The target is a Fis family transcriptional regulator.

Target sequence: MTKTEKKIDKNIREALTLACDEILELVPGFEWLTHQVDFKSVASTLKVSCIFATQIAQTNALYAQYDKQMSQLIQSKLANIGIHLKDIRQICFDNEEQCLAEHGGNWALRLAC

Starting nanobody, numbered sequentially rather than by an antibody scheme: QVQLAESGGGLVQPGGSLRLSCSASGGDFNFPAMGWYRQAPGKQRELVASIRGLRSGRTNYADSVKGRFTISRDNVEKRVYLEMNNLKPEDTAVYYCNAEDPWDEYWGQGTQVTVSS

Nothing here comes from a binding experiment: every structure and outcome is computed.

## Mutant 1: P32R

Problem: Sort P32R, in CDR1, into one of three predicted bins: stronger binder, weaker binder or no change.

Solution: Stronger binder, by a wide margin, and now the best design so far. Arginine rests against target W32, as proline did. Elsewhere, binder R55 and R58 gain salt bridges to target E25 and E31 respectively, while binder L54 trades a backbone hydrogen bond to E31 for contact with W32. The benefit may therefore be indirect.

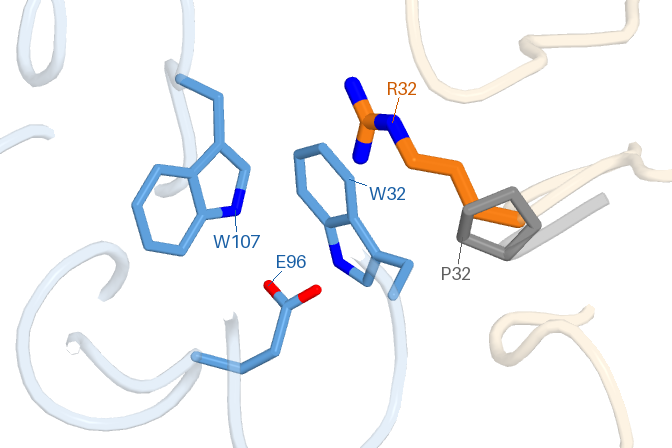
P32R beside target W32, E96 and W107, with the old side chain gray, the new one orange and target residues blue. Only one of the repeated predictions is pictured each time, with dashes for its possible hydrogen bonds; the description keeps to bonds found in a majority of the models.

## Mutant 2: R55W

Problem: Would you expect R55W, in CDR2, to weaken or strengthen the binder's grip?

Solution: It greatly weakens the predicted grip and is dropped. Arginine lay against target L24 and paired with E25, whereas tryptophan only grazes target L24, F30 and E31. Binder L54 also leaves target W32. A rigid, neutral ring seems a poor substitute for a flexible, charged chain.

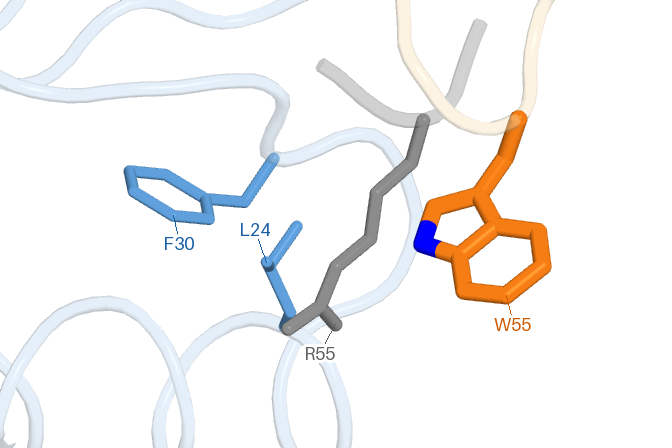
R55W near target L24 and F30, with the old binder laid onto the new pose.

## Mutant 3: L54Y

Problem: If L54Y, in CDR2, were the only difference from the best design so far, would predicted binding remain the same?

Solution: No, it would decrease, so leucine stays. Tyrosine keeps leucine's contacts with target L24 and W32 and adds packing and a backbone hydrogen bond to E31. Binder F29 and R55 gain contacts too, so the contacts do not explain the decline.

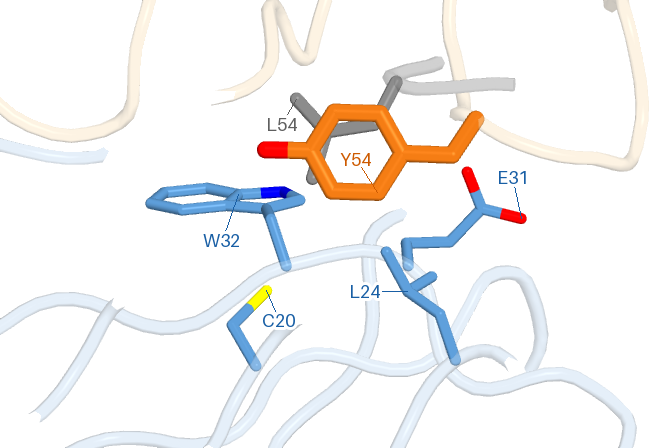
L54Y among target C20, L24, E31 and W32.

## Mutant 4: P102H

Problem: Does P102H, in CDR3, weaken or strengthen modelled binding?

Solution: Neither; it is about steady, and proline is retained. Both residues touch target W32 and hydrogen-bond through their backbone to T34. Histidine gives up packing against T34 but reaches target C20 and bonds to the L33 backbone, plausibly an even trade.

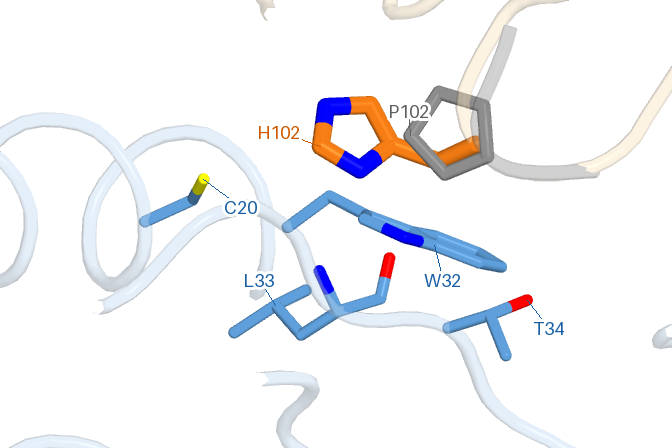
P102H with target C20, W32, L33 and T34.

## Mutant 5: R32L+S56F

Problem: Is R32L+S56F, spanning CDR1 and CDR2, a predicted upgrade over the best design so far?

Solution: No, it is a steep downgrade, and neither change is kept. Binder R32 had touched target W32, and binder S56 had hydrogen-bonded to target E31, which a phenylalanine side chain cannot do. The mutant cannot be placed reliably on the target, and neither change can be blamed alone.

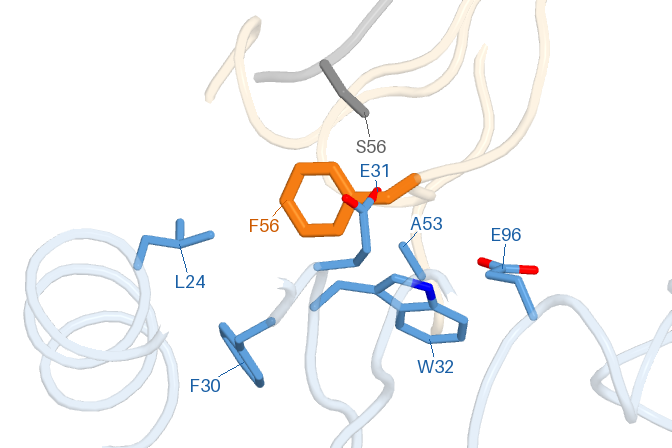
S56F laid onto the earlier design's pose, near target L24, F30, E31 and W32.

## Mutant 6: R55G

Problem: Where does the CDR2 change R55G belong: predicted stronger binder, weaker binder or no change?

Solution: Much weaker binder, so arginine stays. Glycine removes the side chain that met target L24 and E25 and makes the backbone more flexible. Either might matter, but the modelled pose is too uncertain to tell.

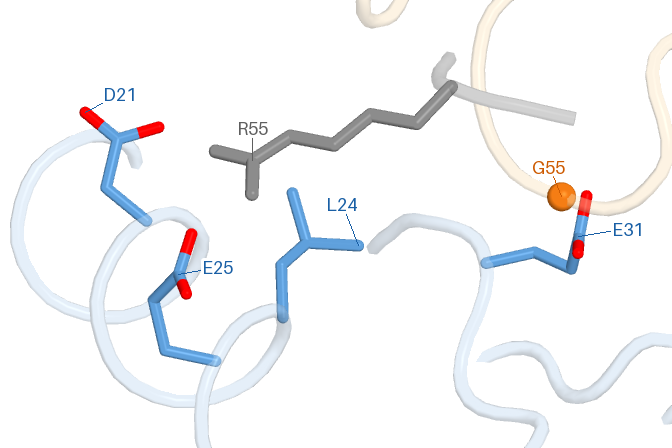
R55G laid onto the earlier design's pose, beside target D21, L24, E25 and E31.

## Mutant 7: D28I

Problem: Can you say whether D28I, in CDR1, loosens or tightens the predicted grip?

Solution: It tightens it and is carried forward. Aspartate had no steady partner, while isoleucine lies against R13 and E14 on a target helix. It probably suits their hydrocarbon stems, and it removes a negative charge near E14. The pose also shifts: binder N30 reaches target C20 and L33, and binder R32 pairs with target E96. Binder R55 and R58 lose their salt bridges, and binder P102 its bond to target T34.

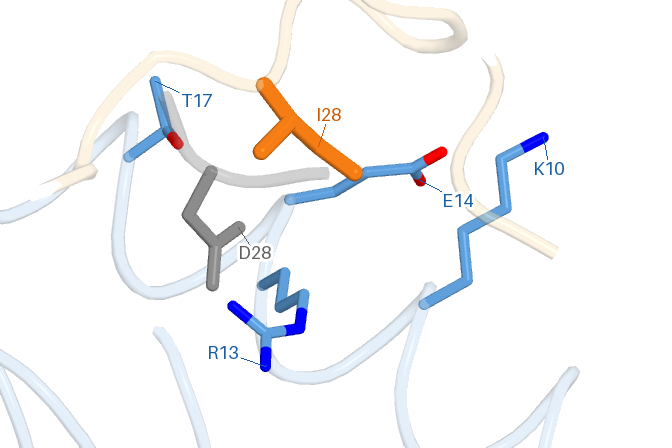
D28I near target K10, R13, E14 and T17, with the old binder laid onto the new pose.

## Mutant 8: R55L

Problem: With R55L in CDR2 as the only change, would computed binding stay the same?

Solution: No, it would fall sharply, and the change is discarded. Binder R55 now hydrogen-bonds to the target backbone at L24, V27 and F30, and through its own backbone to E31. Leucine merely leans on L24, and binder L54 loses its backbone pairing with target E31. The carbonyls where this helix turns into a loop apparently favor a positively charged donor.

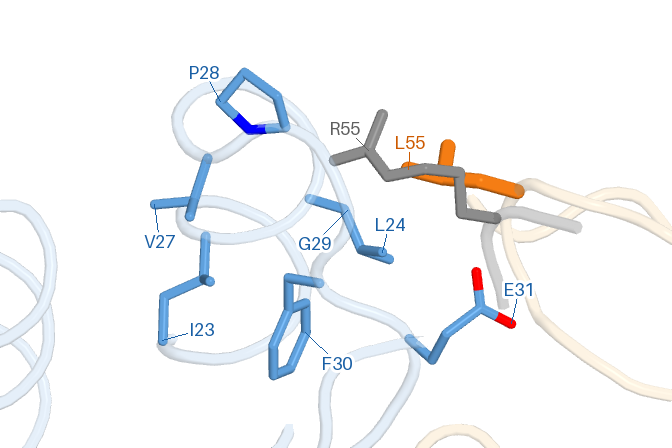
R55L beside target L24, V27, F30 and E31.

## Mutant 9: P102Y

Problem: Does P102Y, in CDR3, weaken or strengthen predicted binding?

Solution: It weakens it greatly, so proline remains. Proline nestled among target W32, T34, W107 and A108. Tyrosine touches target C20 and W32 and makes a backbone bond to T34, in a shifted pose that pulls binder N30 off target C20 and L33. Histidine was tolerated in the earlier design, so the cause may be tyrosine's greater bulk or proline's snugger setting since D28I.

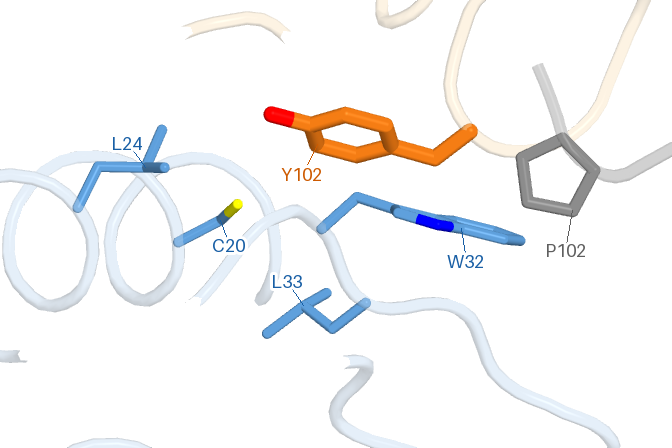
P102Y near target C20, L24, W32 and L33, with the old binder laid onto the new pose.

## Mutant 10: I28H+D101H

Problem: Is I28H+D101H, in CDR1 and CDR3, an upgrade for expected binding?

Solution: No, it is a large downgrade and is set aside. Binder I28 had covered target R13 and E14, and binder D101 had formed a salt bridge with R13. Disturbing both partners of that arginine may be costly, but no dependable pose emerges, and the two effects cannot be separated.

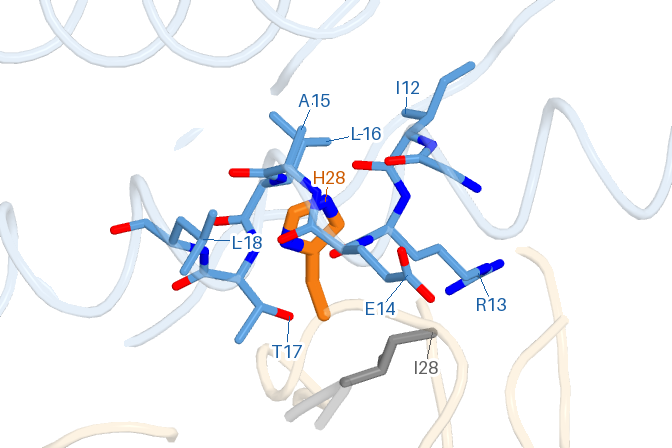
I28H laid onto the earlier design's pose, near target R13, E14 and T17.

## Mutant 11: R32P+A33T

Problem: Sort R32P+A33T, both in CDR1, by its prediction: stronger binder, weaker binder or no change.

Solution: Stronger binder, and both changes are kept. The restored proline still touches target W32 but gives up arginine's contacts with W107 and E96. Binder R52 takes over the E96 salt bridge, binder L54 reaches target C20, and binder W103 bonds to target T34. Neither alanine nor threonine at binder position 33 steadily touches the target. The pair may reshape the loop, though neither change earns the credit alone.

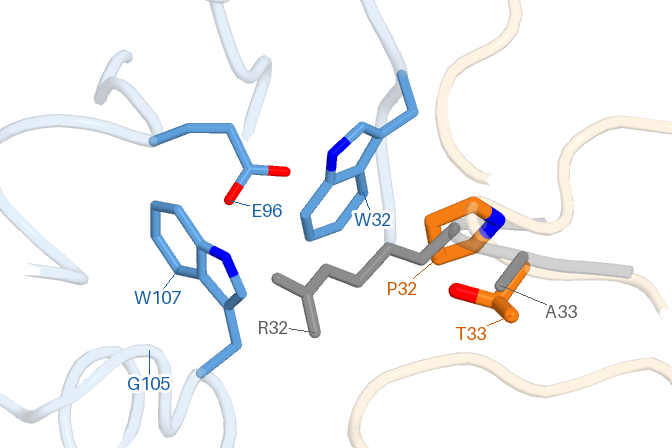
R32P+A33T with target W32, E96, G105 and W107.

## Mutant 12: R52W+Y106F

Problem: Would you expect R52W+Y106F, in CDR2 and CDR3, to weaken or strengthen the grip?

Solution: It weakens the modelled grip, and both changes are dropped. Tryptophan replaces the salt bridge to target E96 with packing against E31 and E96, and phenylalanine only brushes target R13, where tyrosine rested. Binder G26 and F31 reach R13, but binder I28 leaves the helix. Losing the charge pair may contribute, though this mutant does not isolate it.

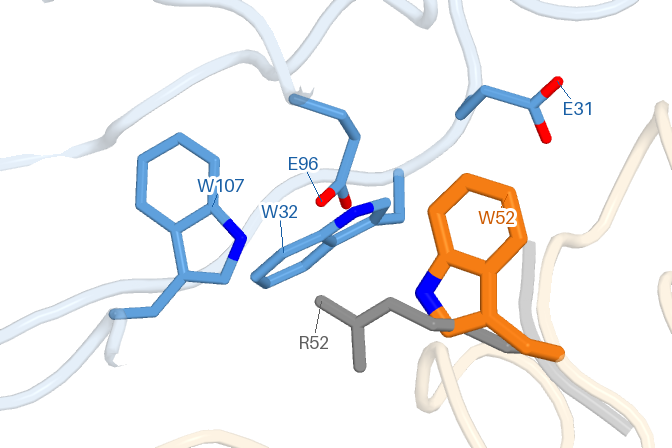
R52W among target E31, W32, E96 and W107.

## Mutant 13: S56G

Problem: If S56G, in CDR2, were the only difference from the best design so far, would predicted binding hold?

Solution: Yes, it would stay about the same, and serine is retained. Glycine loses serine's side-chain and backbone hydrogen bonds to target E31, and binder R55 loses its backbone bond there too. These bonds seem to add little, perhaps because water can replace them.

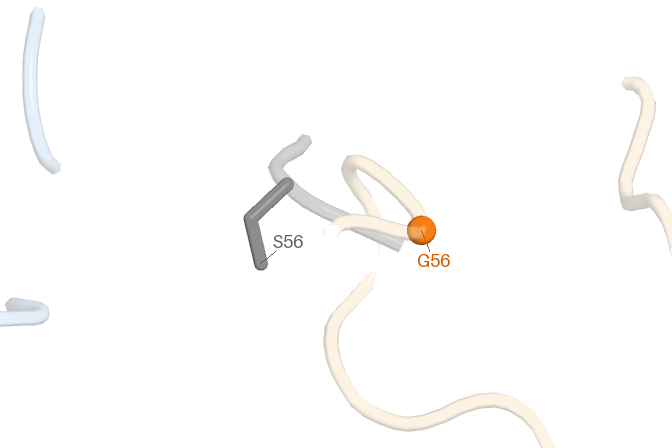
S56G with the old binder laid onto the new pose and no target residue close enough to draw.

## Mutant 14: G53R

Problem: Does G53R, in CDR2, weaken or strengthen computed binding?

Solution: It weakens it severely, so glycine stays. Glycine only skimmed target E31 and W32. Arginine bonds to the E31 backbone, but binder I28 loses target R13 and E14, and binder Q1 moves from target K6 to K10. Making room for a long side chain here may disturb distant contacts.

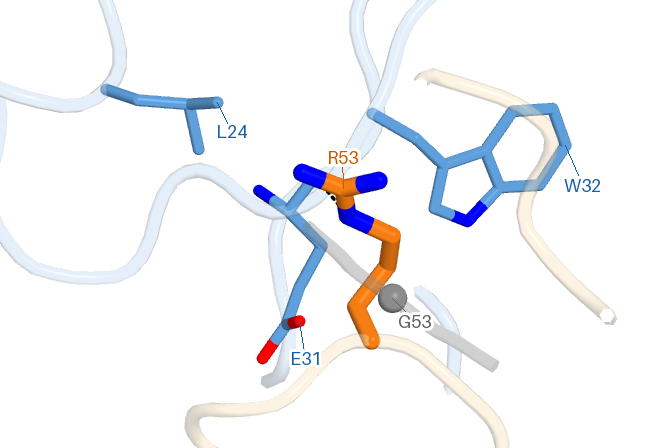
G53R beside target L24, E31 and W32.

## Mutant 15: G53R+L54Y

Problem: Is the CDR2 pair G53R+L54Y a predicted upgrade for binding?

Solution: No, it is a major downgrade and is not adopted. Where glycine hardly made contact, arginine pairs with target D21 and lies against W32. Tyrosine, however, holds only target E31, giving up leucine's C20, L24 and W32. Each change was also unfavorable alone, and the new salt bridge apparently cannot repay the lost nonpolar packing.

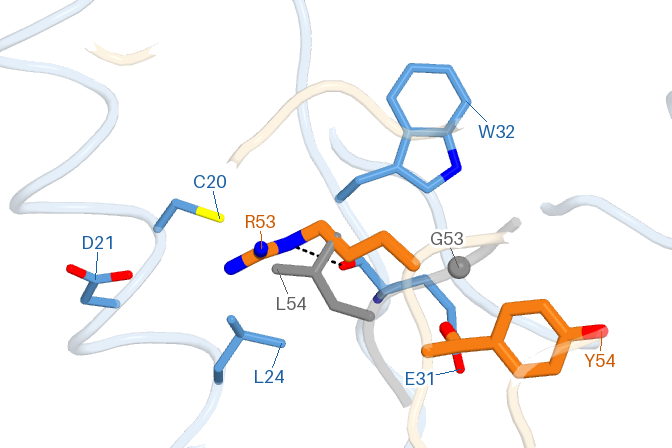
G53R+L54Y near target C20, D21, L24, E31 and W32, with the old binder laid onto the new pose.

## Mutant 16: I28V+R55Y

Problem: Which predicted bin fits I28V+R55Y, in CDR1 and CDR2: stronger binder, weaker binder or no change?

Solution: Far weaker binder, and neither change survives. The shorter valine keeps target R13 but misses E14. Tyrosine lies against target G29 and E31 without arginine's hydrogen bonds to the L24, V27 and F30 backbone. Earlier mutants make binder position 55 the likelier cause, but valine's share is unknown.

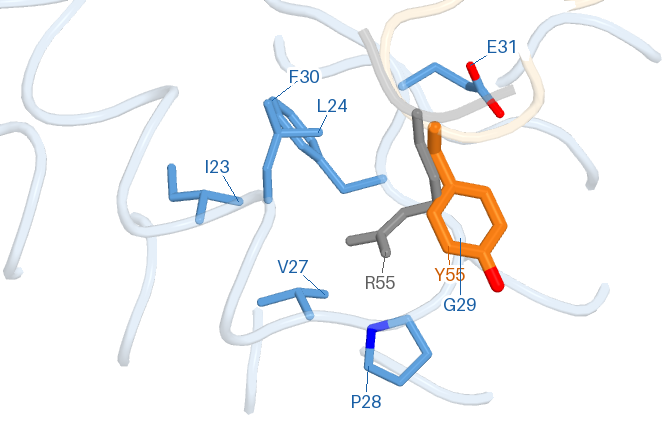
R55Y beside target L24, V27, G29, F30 and E31.

## Mutant 17: L54D

Problem: Can you tell whether L54D, in CDR2, weakens or strengthens the modelled grip?

Solution: It weakens it greatly, so leucine stays. Leucine fitted against target C20, L24, E31 and W32 and paired backbone to backbone with E31. Aspartate touches only E31, bringing two negative charges together. Repulsion and lost hydrophobic contact probably outweigh the new salt bridge from binder R52 to E31.

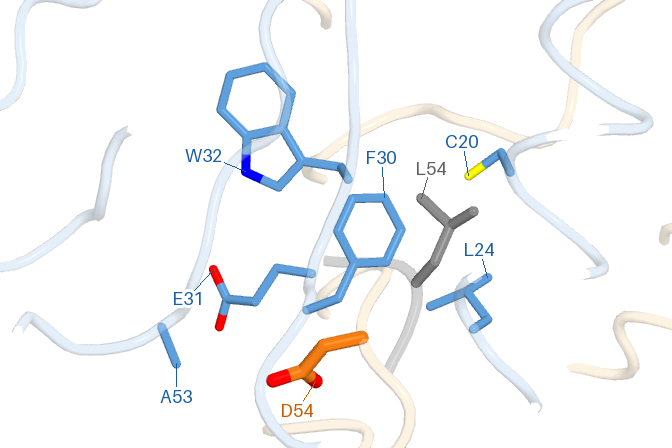
L54D among target C20, L24, E31 and W32.

## Mutant 18: R55K

Problem: If R55K, in CDR2, were the only change, would expected binding remain the same?

Solution: Yes, roughly, and arginine is retained. Lysine keeps the hydrogen bond to the target L24 backbone and its own backbone bond to E31, though not arginine's bonds to V27 and F30. Since tryptophan, glycine and leucine all fared badly here, a long, positive side chain seems to matter more than each individual bond.

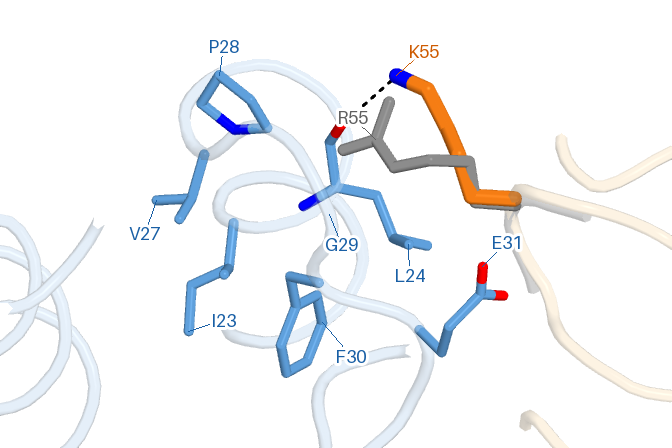
R55K beside target L24, V27, F30 and E31.

## What the predictions favor

The best design overall is mutant 11, which has a confidently modelled interface and is predicted to bind far better than the start. Because position 32 returns to proline, its net changes are just D28I+A33T.

Final sequence: QVQLAESGGGLVQPGGSLRLSCSASGGIFNFPTMGWYRQAPGKQRELVASIRGLRSGRTNYADSVKGRFTISRDNVEKRVYLEMNNLKPEDTAVYYCNAEDPWDEYWGQGTQVTVSS

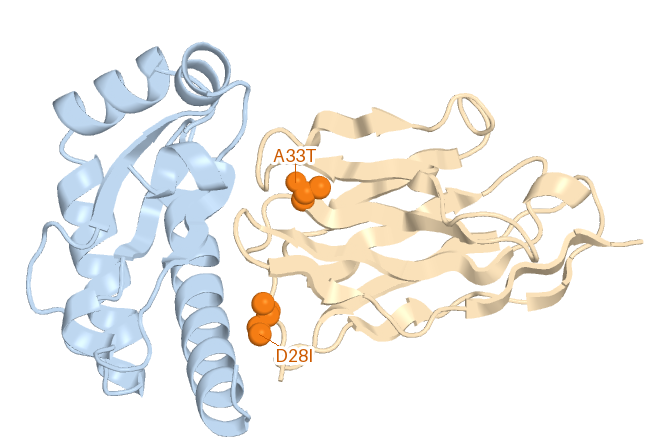
The final complex, with the target pale blue, the binder pale orange and the side chains changed by D28I+A33T as orange spheres.

In the binder's CDR2, the predictions favor leucine at 54 against the nonpolar patch of target C20, L24 and W32, and arginine or lysine at 55 toward the backbone around target L24. They prefer glycine to arginine at binder position 53, while 56 accepts serine or glycine. Binder R52 appears useful opposite target E96, although it was changed only in a pair.

In CDR1, they favor hydrophobic isoleucine over aspartate at 28, against target R13 and E14, along with the binder pair P32 and T33. In CDR3, compact P102 suits the surface around target W32 and W107. Binder W103 lies along target T34 to Q36, and the acidic binder residues D101 and D104 pair with target R13, though no mutant isolates their value.

The changes to avoid, by these predictions, are an uncharged residue at binder position 55, aspartate or tyrosine at 54, arginine at 53 and tyrosine at 102. Several of these gain a contact in one place while losing others, so judge each change across the whole interface.